# Mutating a minibinder against a MarR family regulator

The starting design is a 68-residue, three-helix minibinder modelled against a MarR family DNA-binding transcriptional regulator from Ectothiorhodospiraceae.

Target: MASLRTRIHSSPALRHGSARHADEARVQAIIQQLRVLFRSLQGHSRRIQEDCGVSAAQLWALWEVQLEPGLSVGDLSQRLSIHVSTASNMLDKLERKGLLERQRAGRDQRVVRLFTTPAGQSLLDHAPAPAQGELNRALQALPADSLAALEAGLGDLLDIMETPDEKAALKPIADD

Starting design: SSLAELLINILIMDQKYQIFYEISNDPNMSLKEKKKKMKKFRKLFKLLMKLGGEEFAEAFQKDALDDQ

This is the structural model for those sequences.
């Protein structure tokens, strides 16, 4: 146990040292728990991406093109919220993997249209089951009191971390 | 903040794979319905990009170029 005597008074309220030390220890434990959770989800997501042979952004790009064949590079970059140069480089990688092709279509040879290949279509048809299982199953398996406490705690934390303008942006736009 | 980025990454990982699975595996979902689900995902992703700031946006640019 770190010495309570080494702390500098920074609290506006008068508090006992042991209560403040317990609060600090709990904060550190929660941070560690969140880091462990994130790494577990990254590991699962990484295994799915390794099985598919593409990253999450690349998988999303393939779905956009599959659902709307003939998208331009500019359209794709806007949908994925990435720079056009990043989209172009990503498409080079997907073409090298044989999953997507570029075609100069129509009378204007400057416009490049995007199409999935049969290999890309097959990859999308056989994509592994989503990671809904790990996080969603774990949340569904929590005791009801634990789930409610988690929801309340995360909500309070997000409220503290957001400004009023950011809180407004987080509200669902139900009927837009 | 690194905590906000962590929570946003967790949410994006869960949502993106769920949507892709539903699009791939529901034989009754029309093309129109698939496009509608993808549009909803794009709106959610843009909101999460705003919350995650430049660090999240840069991490996603790197993911697009990842050599898997």
């Amino acid at each position: 146990m770190a010495s309570l005597r080494t702390r500098i008074h920074s609290s506006p309220a008068l508090r006992h040292g042991s209560a403040r030390h317990a609060d600090e220890a709990r904060v550190q434990a929660i941070i560690q728990q969140l880091r462990v959770l994130f790494r577990s989800l990254q590991g699962h997501s990484r295994r799915i991406q390794e099985d598919c042979g593409v990253s999450a952004a690349q998988l999303w790009a393939l779905w956009e093109v599959q659902l709307e064949p003939g998208l331009s590079v500019g359209d794709l970059s806007q949908r994925l919220s990435i720079h056009v140069s990043t989209a172009s480089n990503m498409l080079d990688k997907l073409e090298r993997k044989g999953l997507l092709e570029r075609q100069r279509a129509g009378r204007d040879q400057r416009v490049v249209r995007l199409f999935t290949t049969p290999a890309g279509q097959s990859l999308l048809d056989h994509a592994p089951a989503p990671a809904q299982g790990e996080l969603n199953r774990a949340l569904q398996a929590l005791p009801a009191d634990s789930l409610a406490a988690l929801e309340a705690g995360l909500g309070d934390l997000l409220d503290i971390m957001e400004t009023p303008d950011e809180k407004a942006a987080l509200k669902p736009i139900a009927d837009d | 903040s690194s905590l906000a980025e962590l929570l946003i990454n967790i949410l994006i990982m869960d949502q993106k794979y769920q949507i892709f699975y539903e699009i791939s595996n529901d034989p009754n979902m029309s093309l129109k319905e698939k496009k509608k689900k993808m549009k909803k995902f794009r709106k959610l992703f843009k909101l999460l990009m705003k919350l995650g700031g430049e660090e999240f946006a840069e991490a996603f640019q790197k993911d697009a170029l990842d050599d898997q």

Binder helix 1 runs from target L34 and F38 toward W63 and P130. Helix 2 covers target W60, E64 and L67, while helix 3 and the tail reach target S55 to Q58 and I82 to K93.

However plausible they look, all structures and binding effects here are computed, not measured. Each variant is compared with the template, the best design so far, which is initially the starting design. Residues belong to the binder unless marked as the target's.

## L31A + L65M

What follows from shortening L31 in helix 2 and placing methionine in helix 3?

Result: The variant ranks far lower. A31 hardly reaches target L67. L65 lay against target T86, N89, M90 and K93, whereas M65 keeps only T86 and a backbone hydrogen bond to K93. The binder also moves, and the reduced nonpolar contact probably contributes to the loss.

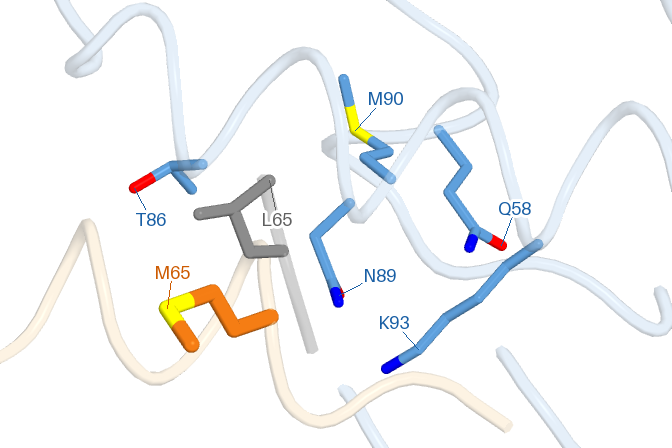
L65M beside target T86, N89, M90 and K93, with the old side chain gray, the new one orange and target residues blue. Dashes in these pictures mark polar contacts in a single prediction; the text counts only contacts that most of the models share.

## A4E + L65E

How do glutamates in helices 1 and 3 fare?

Result: Computed binding goes down sharply. E65 hydrogen-bonds to target T86 but gives up leucine's contact with N89 and M90. E4 reaches target M161 yet sits near the like charge of target E166. Either could be costly, though lost packing at position 65 recurs.

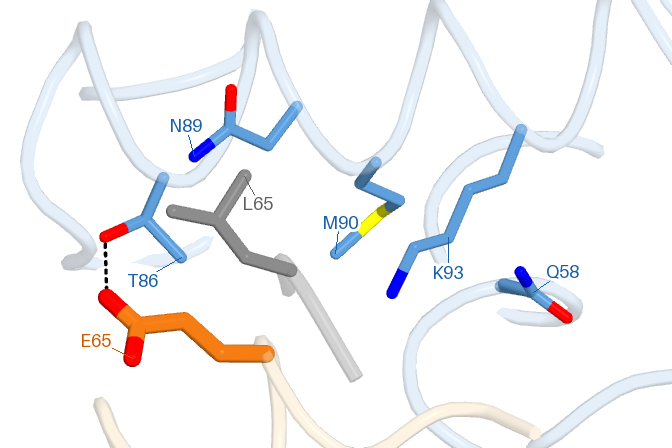
L65E with target T86, N89, M90 and K93.

## Q61E + D63F

What if helix 3 trades an amide for an acid, and an acid for a ring?

Result: The variant is inferior by the score. E61 retains glutamine's hydrogen bonds to target T86 and the H83 backbone, adding one to the H83 side chain. F63 loses aspartate's bonds to target S55 and A57. It is the likelier liability, since phenylalanine cannot accept a hydrogen bond from the target backbone.

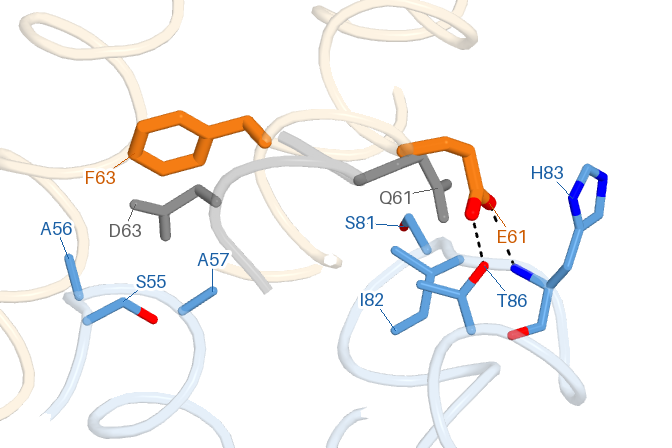
Q61E and D63F with target S55, A57, H83 and T86.

## Q18I + F20Y + K43R + K50M

How does this combination across helices 1 and 2 compare?

Result: It is predicted to impair binding severely. I18 loses target Q132. Y20 leaves target L59 and hydrogen-bonds to W60 and E64. Previously unengaged, positions 43 and 50 now form a salt bridge with target E162 and touch M161, respectively. The binder is displaced, which may outweigh these additions.

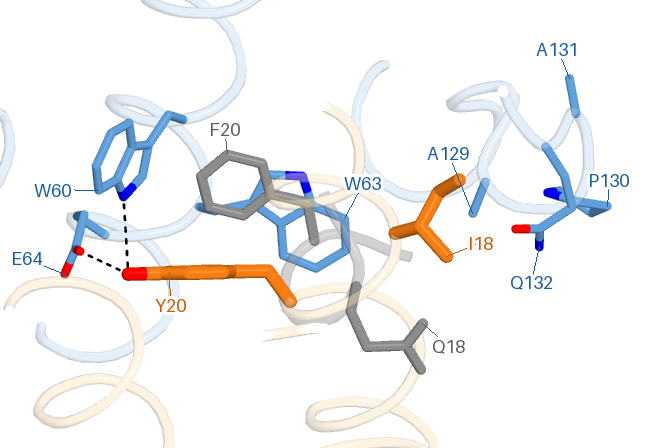
F20Y and Q18I with target W60, W63, E64 and Q132.

## Q18Y + F41M

What happens when helix 1 gains a ring and helix 2 loses one?

Result: This variant ranks much lower. Y18 adds target P130 to its Q132 contact, but M41 lacks phenylalanine's contact with target W60. The binder repositions, and L6 and I10 lose target F38 and L41, respectively. Neither mutation can be blamed alone.

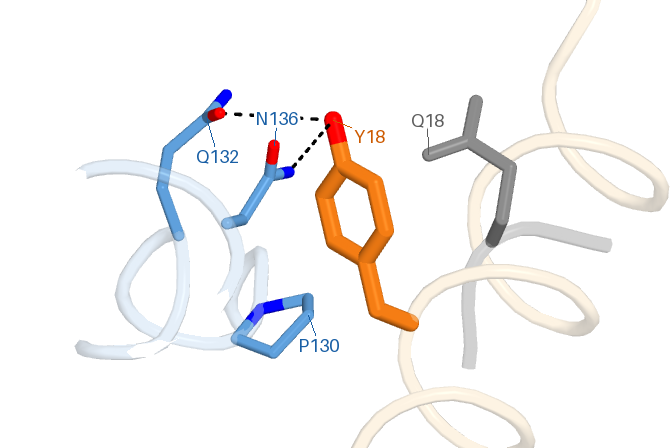
Q18Y with target P130 and Q132.

## Y17F + L65W

What comes of removing a hydroxyl in helix 1 and enlarging position 65?

Result: Computed binding is essentially unchanged, so the template stays. F17 forfeits hydrogen bonds to target S45 and Q49 but still touches I48. As the binder resettles, W65 covers target S85, T86 and N89, with backbone bonds to N89 and K93. Its broad ring may substitute for leucine's packing.

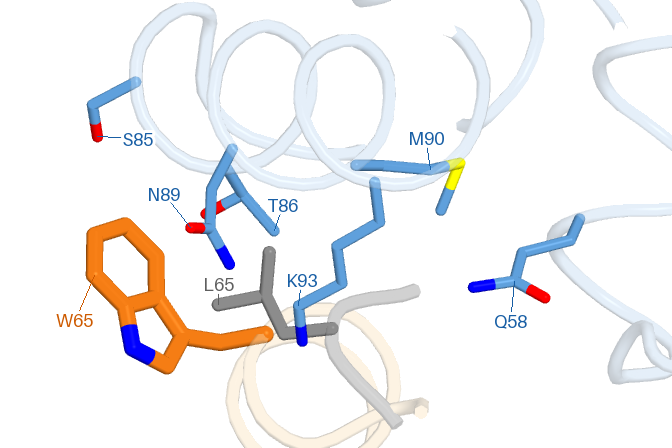
L65W with target S85, T86, N89 and K93.

## F41L + F45L

How does helix 2 respond when two phenylalanines become leucines?

Result: The variant is markedly inferior by the score. Both rings touched target W60. L41 no longer does, while L45 keeps W60 but loses target S81. Thinning the cover over this tryptophan from both positions is a plausible cause.

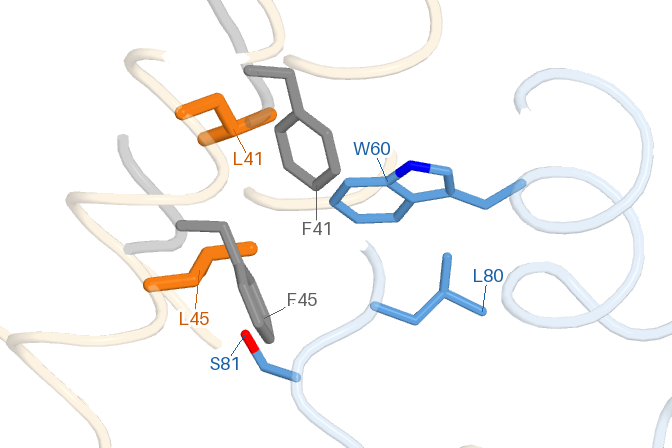
F45L and F41L with target W60 and S81.

## I10E + F41L + L47K + Q61E

What is the effect of adding three charges alongside F41L?

Result: The variant ranks about level and is not adopted. E10 exchanges target L37 and L41 for Q42, keeping F38. Binder L41 again loses target W60, and K47 releases target A169 and L170. The extra bond from E61 to target H83 may compensate. Losing the F41 ring is evidently tolerable in some combinations.

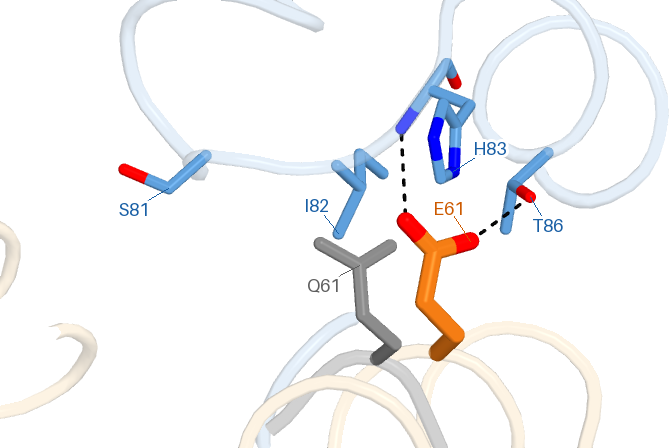
Q61E with target I82, H83 and T86.

## F20L + D63E

What about a smaller hydrophobe in helix 1 and a longer acid in helix 3?

Result: The pair is predicted to improve binding and becomes the template. L20 gives up target L59 but keeps W60 and W63. Nearby, Y17 gains target W63 and a hydrogen bond to the P128 backbone, perhaps because leucine leaves more room. E63 preserves the bonds to target S55 and A57 and also rests against A57. The two contributions cannot be separated.

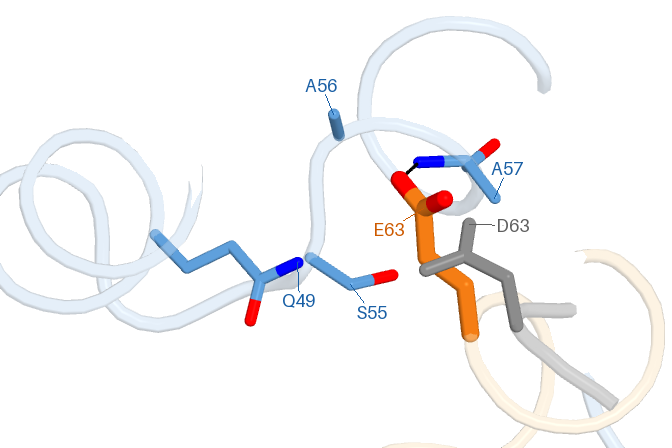
D63E with target S55, A56 and A57.

## R42K + L65V

How do two chemically conservative swaps in helices 2 and 3 perform?

Result: The variant ranks far lower, and its placement is too uncertain to describe. In the template, R42 forms a salt bridge with target E64, near target R79, and L65 spans target T86 to K93. Lysine may reproduce that bridge poorly, or short, branched valine may fit badly, but neither idea can be checked.

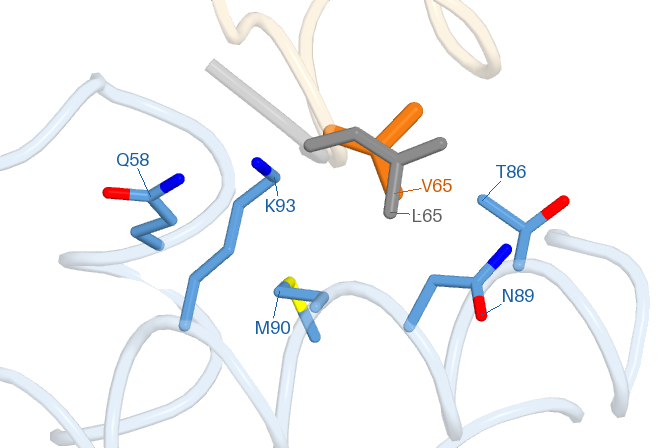
L65V with target T86, N89, M90 and K93.

## I10E + L11I + S24M + Q61E

What happens when three helix 1 mutations accompany Q61E?

Result: Computed binding goes up, and all four mutations enter the template. M24 extends serine's contact with target W63 to L67, suiting that nonpolar patch. E61 again adds a bond to target H83. I10 only grazed target L135 in the previous template, whereas E10 meets F38. Position 11 stays off the interface. M24 and E61 are plausible contributors, though neither is tested alone.

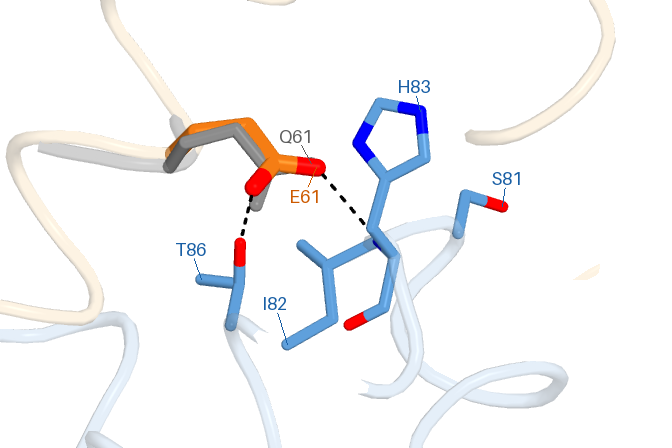
Q61E with target S81, I82, H83 and T86.

## F41L + E63H

How does F41L fare when paired with histidine in helix 3?

Result: This variant ranks lower. L41 loses target W60, and H63 merely brushes target S55 and A57, without glutamate's hydrogen bonds. Since F41L appeared earlier in a neutral combination, suspicion falls more on removing the acid, echoing D63F.

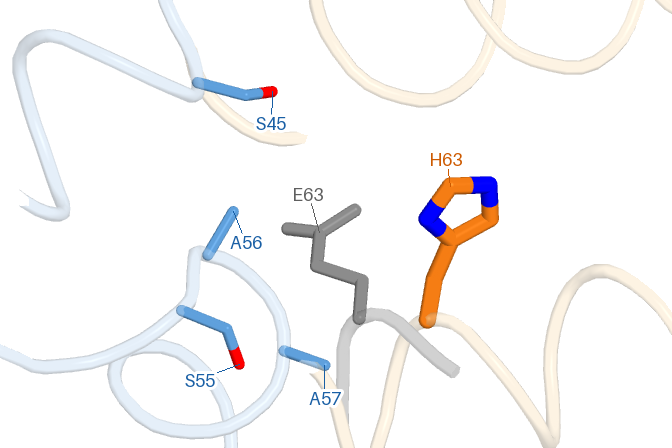
E63H with target S55, A56 and A57.

## Y17F + E61H + E63H + Q68H

What do three histidines in helix 3 and the tail do alongside Y17F?

Result: Computed binding falls steeply. F17 keeps its nonpolar neighbors but cannot hydrogen-bond to the target P128 backbone. H61 holds target T86 while losing I82 and H83, and H63 leaves target S55 and A57. Position 68 contributes little either way. The binder shifts, plausibly because several polar anchors disappear together.

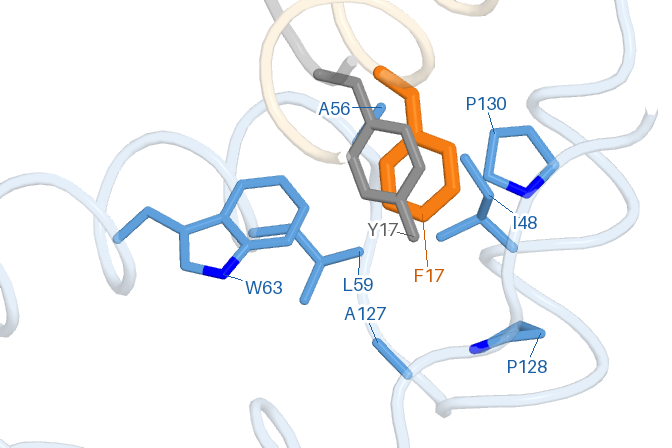
Y17F with target I48, L59, W63, P128 and P130.

## L7W + D14L + M38H + M49S

What follows from more hydrophobic side chains in helix 1 and more polar ones in helix 2?

Result: The variant is far inferior by the score. W7 and L14 keep their predecessors' partners, target L34 and L41. H38 retains target E64 and L67, adding a hydrogen bond to E64, while S49 loses a marginal touch on target S81. Elsewhere, K16 loses target W60 and E63 its bond to target A57. These modest changes do not clearly explain so large a drop.

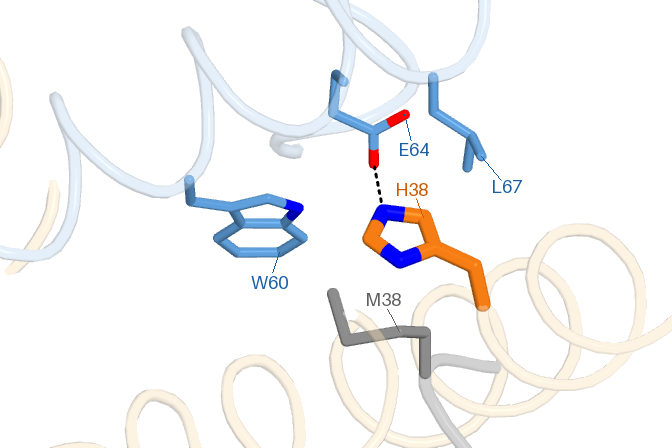
M38H with target W60, E64 and L67.

## A4E + E5M + E10Q + Q15I

How does the design respond to four mutations confined to helix 1?

Result: Predicted binding holds roughly steady, and the template is retained. E4 touches target M161 as alanine did, and position 5 remains unengaged. Q10 loses target F38 and just grazes Q42, while I15 drops a faint contact with target L135. These positions seem permissive, suggesting that L65E was A4E's more damaging partner earlier.

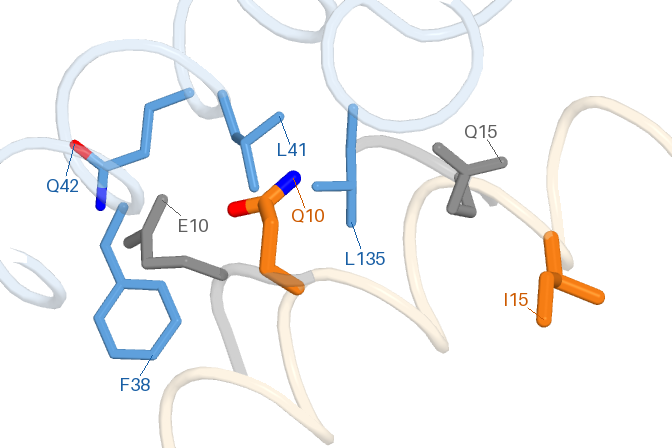
E10Q and Q15I with target F38, Q42 and L135.

## What this target wants

The best design carries I10E + L11I + F20L + S24M + Q61E + D63E. It ranks higher than the start, and its interface is predicted with confidence.

Final design: SSLAELLINEIIMDQKYQILYEIMNDPNMSLKEKKKKMKKFRKLFKLLMKLGGEEFAEAFEKEALDDQ

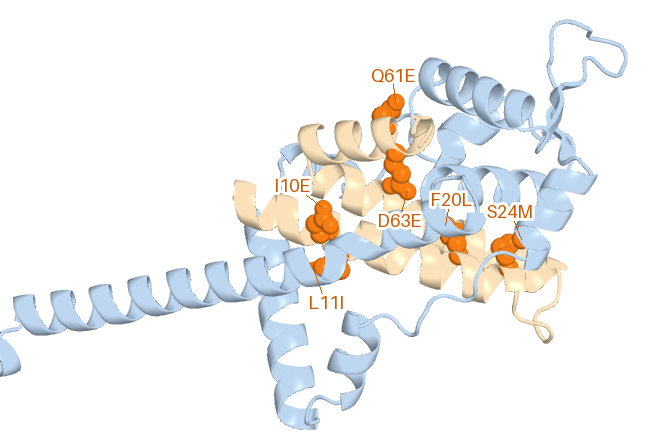
The whole final complex, with the target pale blue, the binder pale orange and side chains that differ from the start as orange spheres.

The predictions favor nonpolar cover over target W60, W63 and L67, supplied by L20, M24, M38, F41, F45 and F60. Y17 and Y21 extend that cover toward target P130, and R42 pairs with target E64. Helix 3 appears to suit glutamate at position 61, facing target H83 and T86, and an acid at 63, facing the target A57 backbone. Position 65 favors leucine against target T86 to K93, with tryptophan tolerated in one combination.

The predictions disfavor variants with rings at 63, histidine at 61, methionine, glutamate or valine at 65, or leucine at both 41 and 45. Positions 4, 5, 10 and 15 look more flexible. Because every variant combines mutations, these preferences for individual positions remain inferences.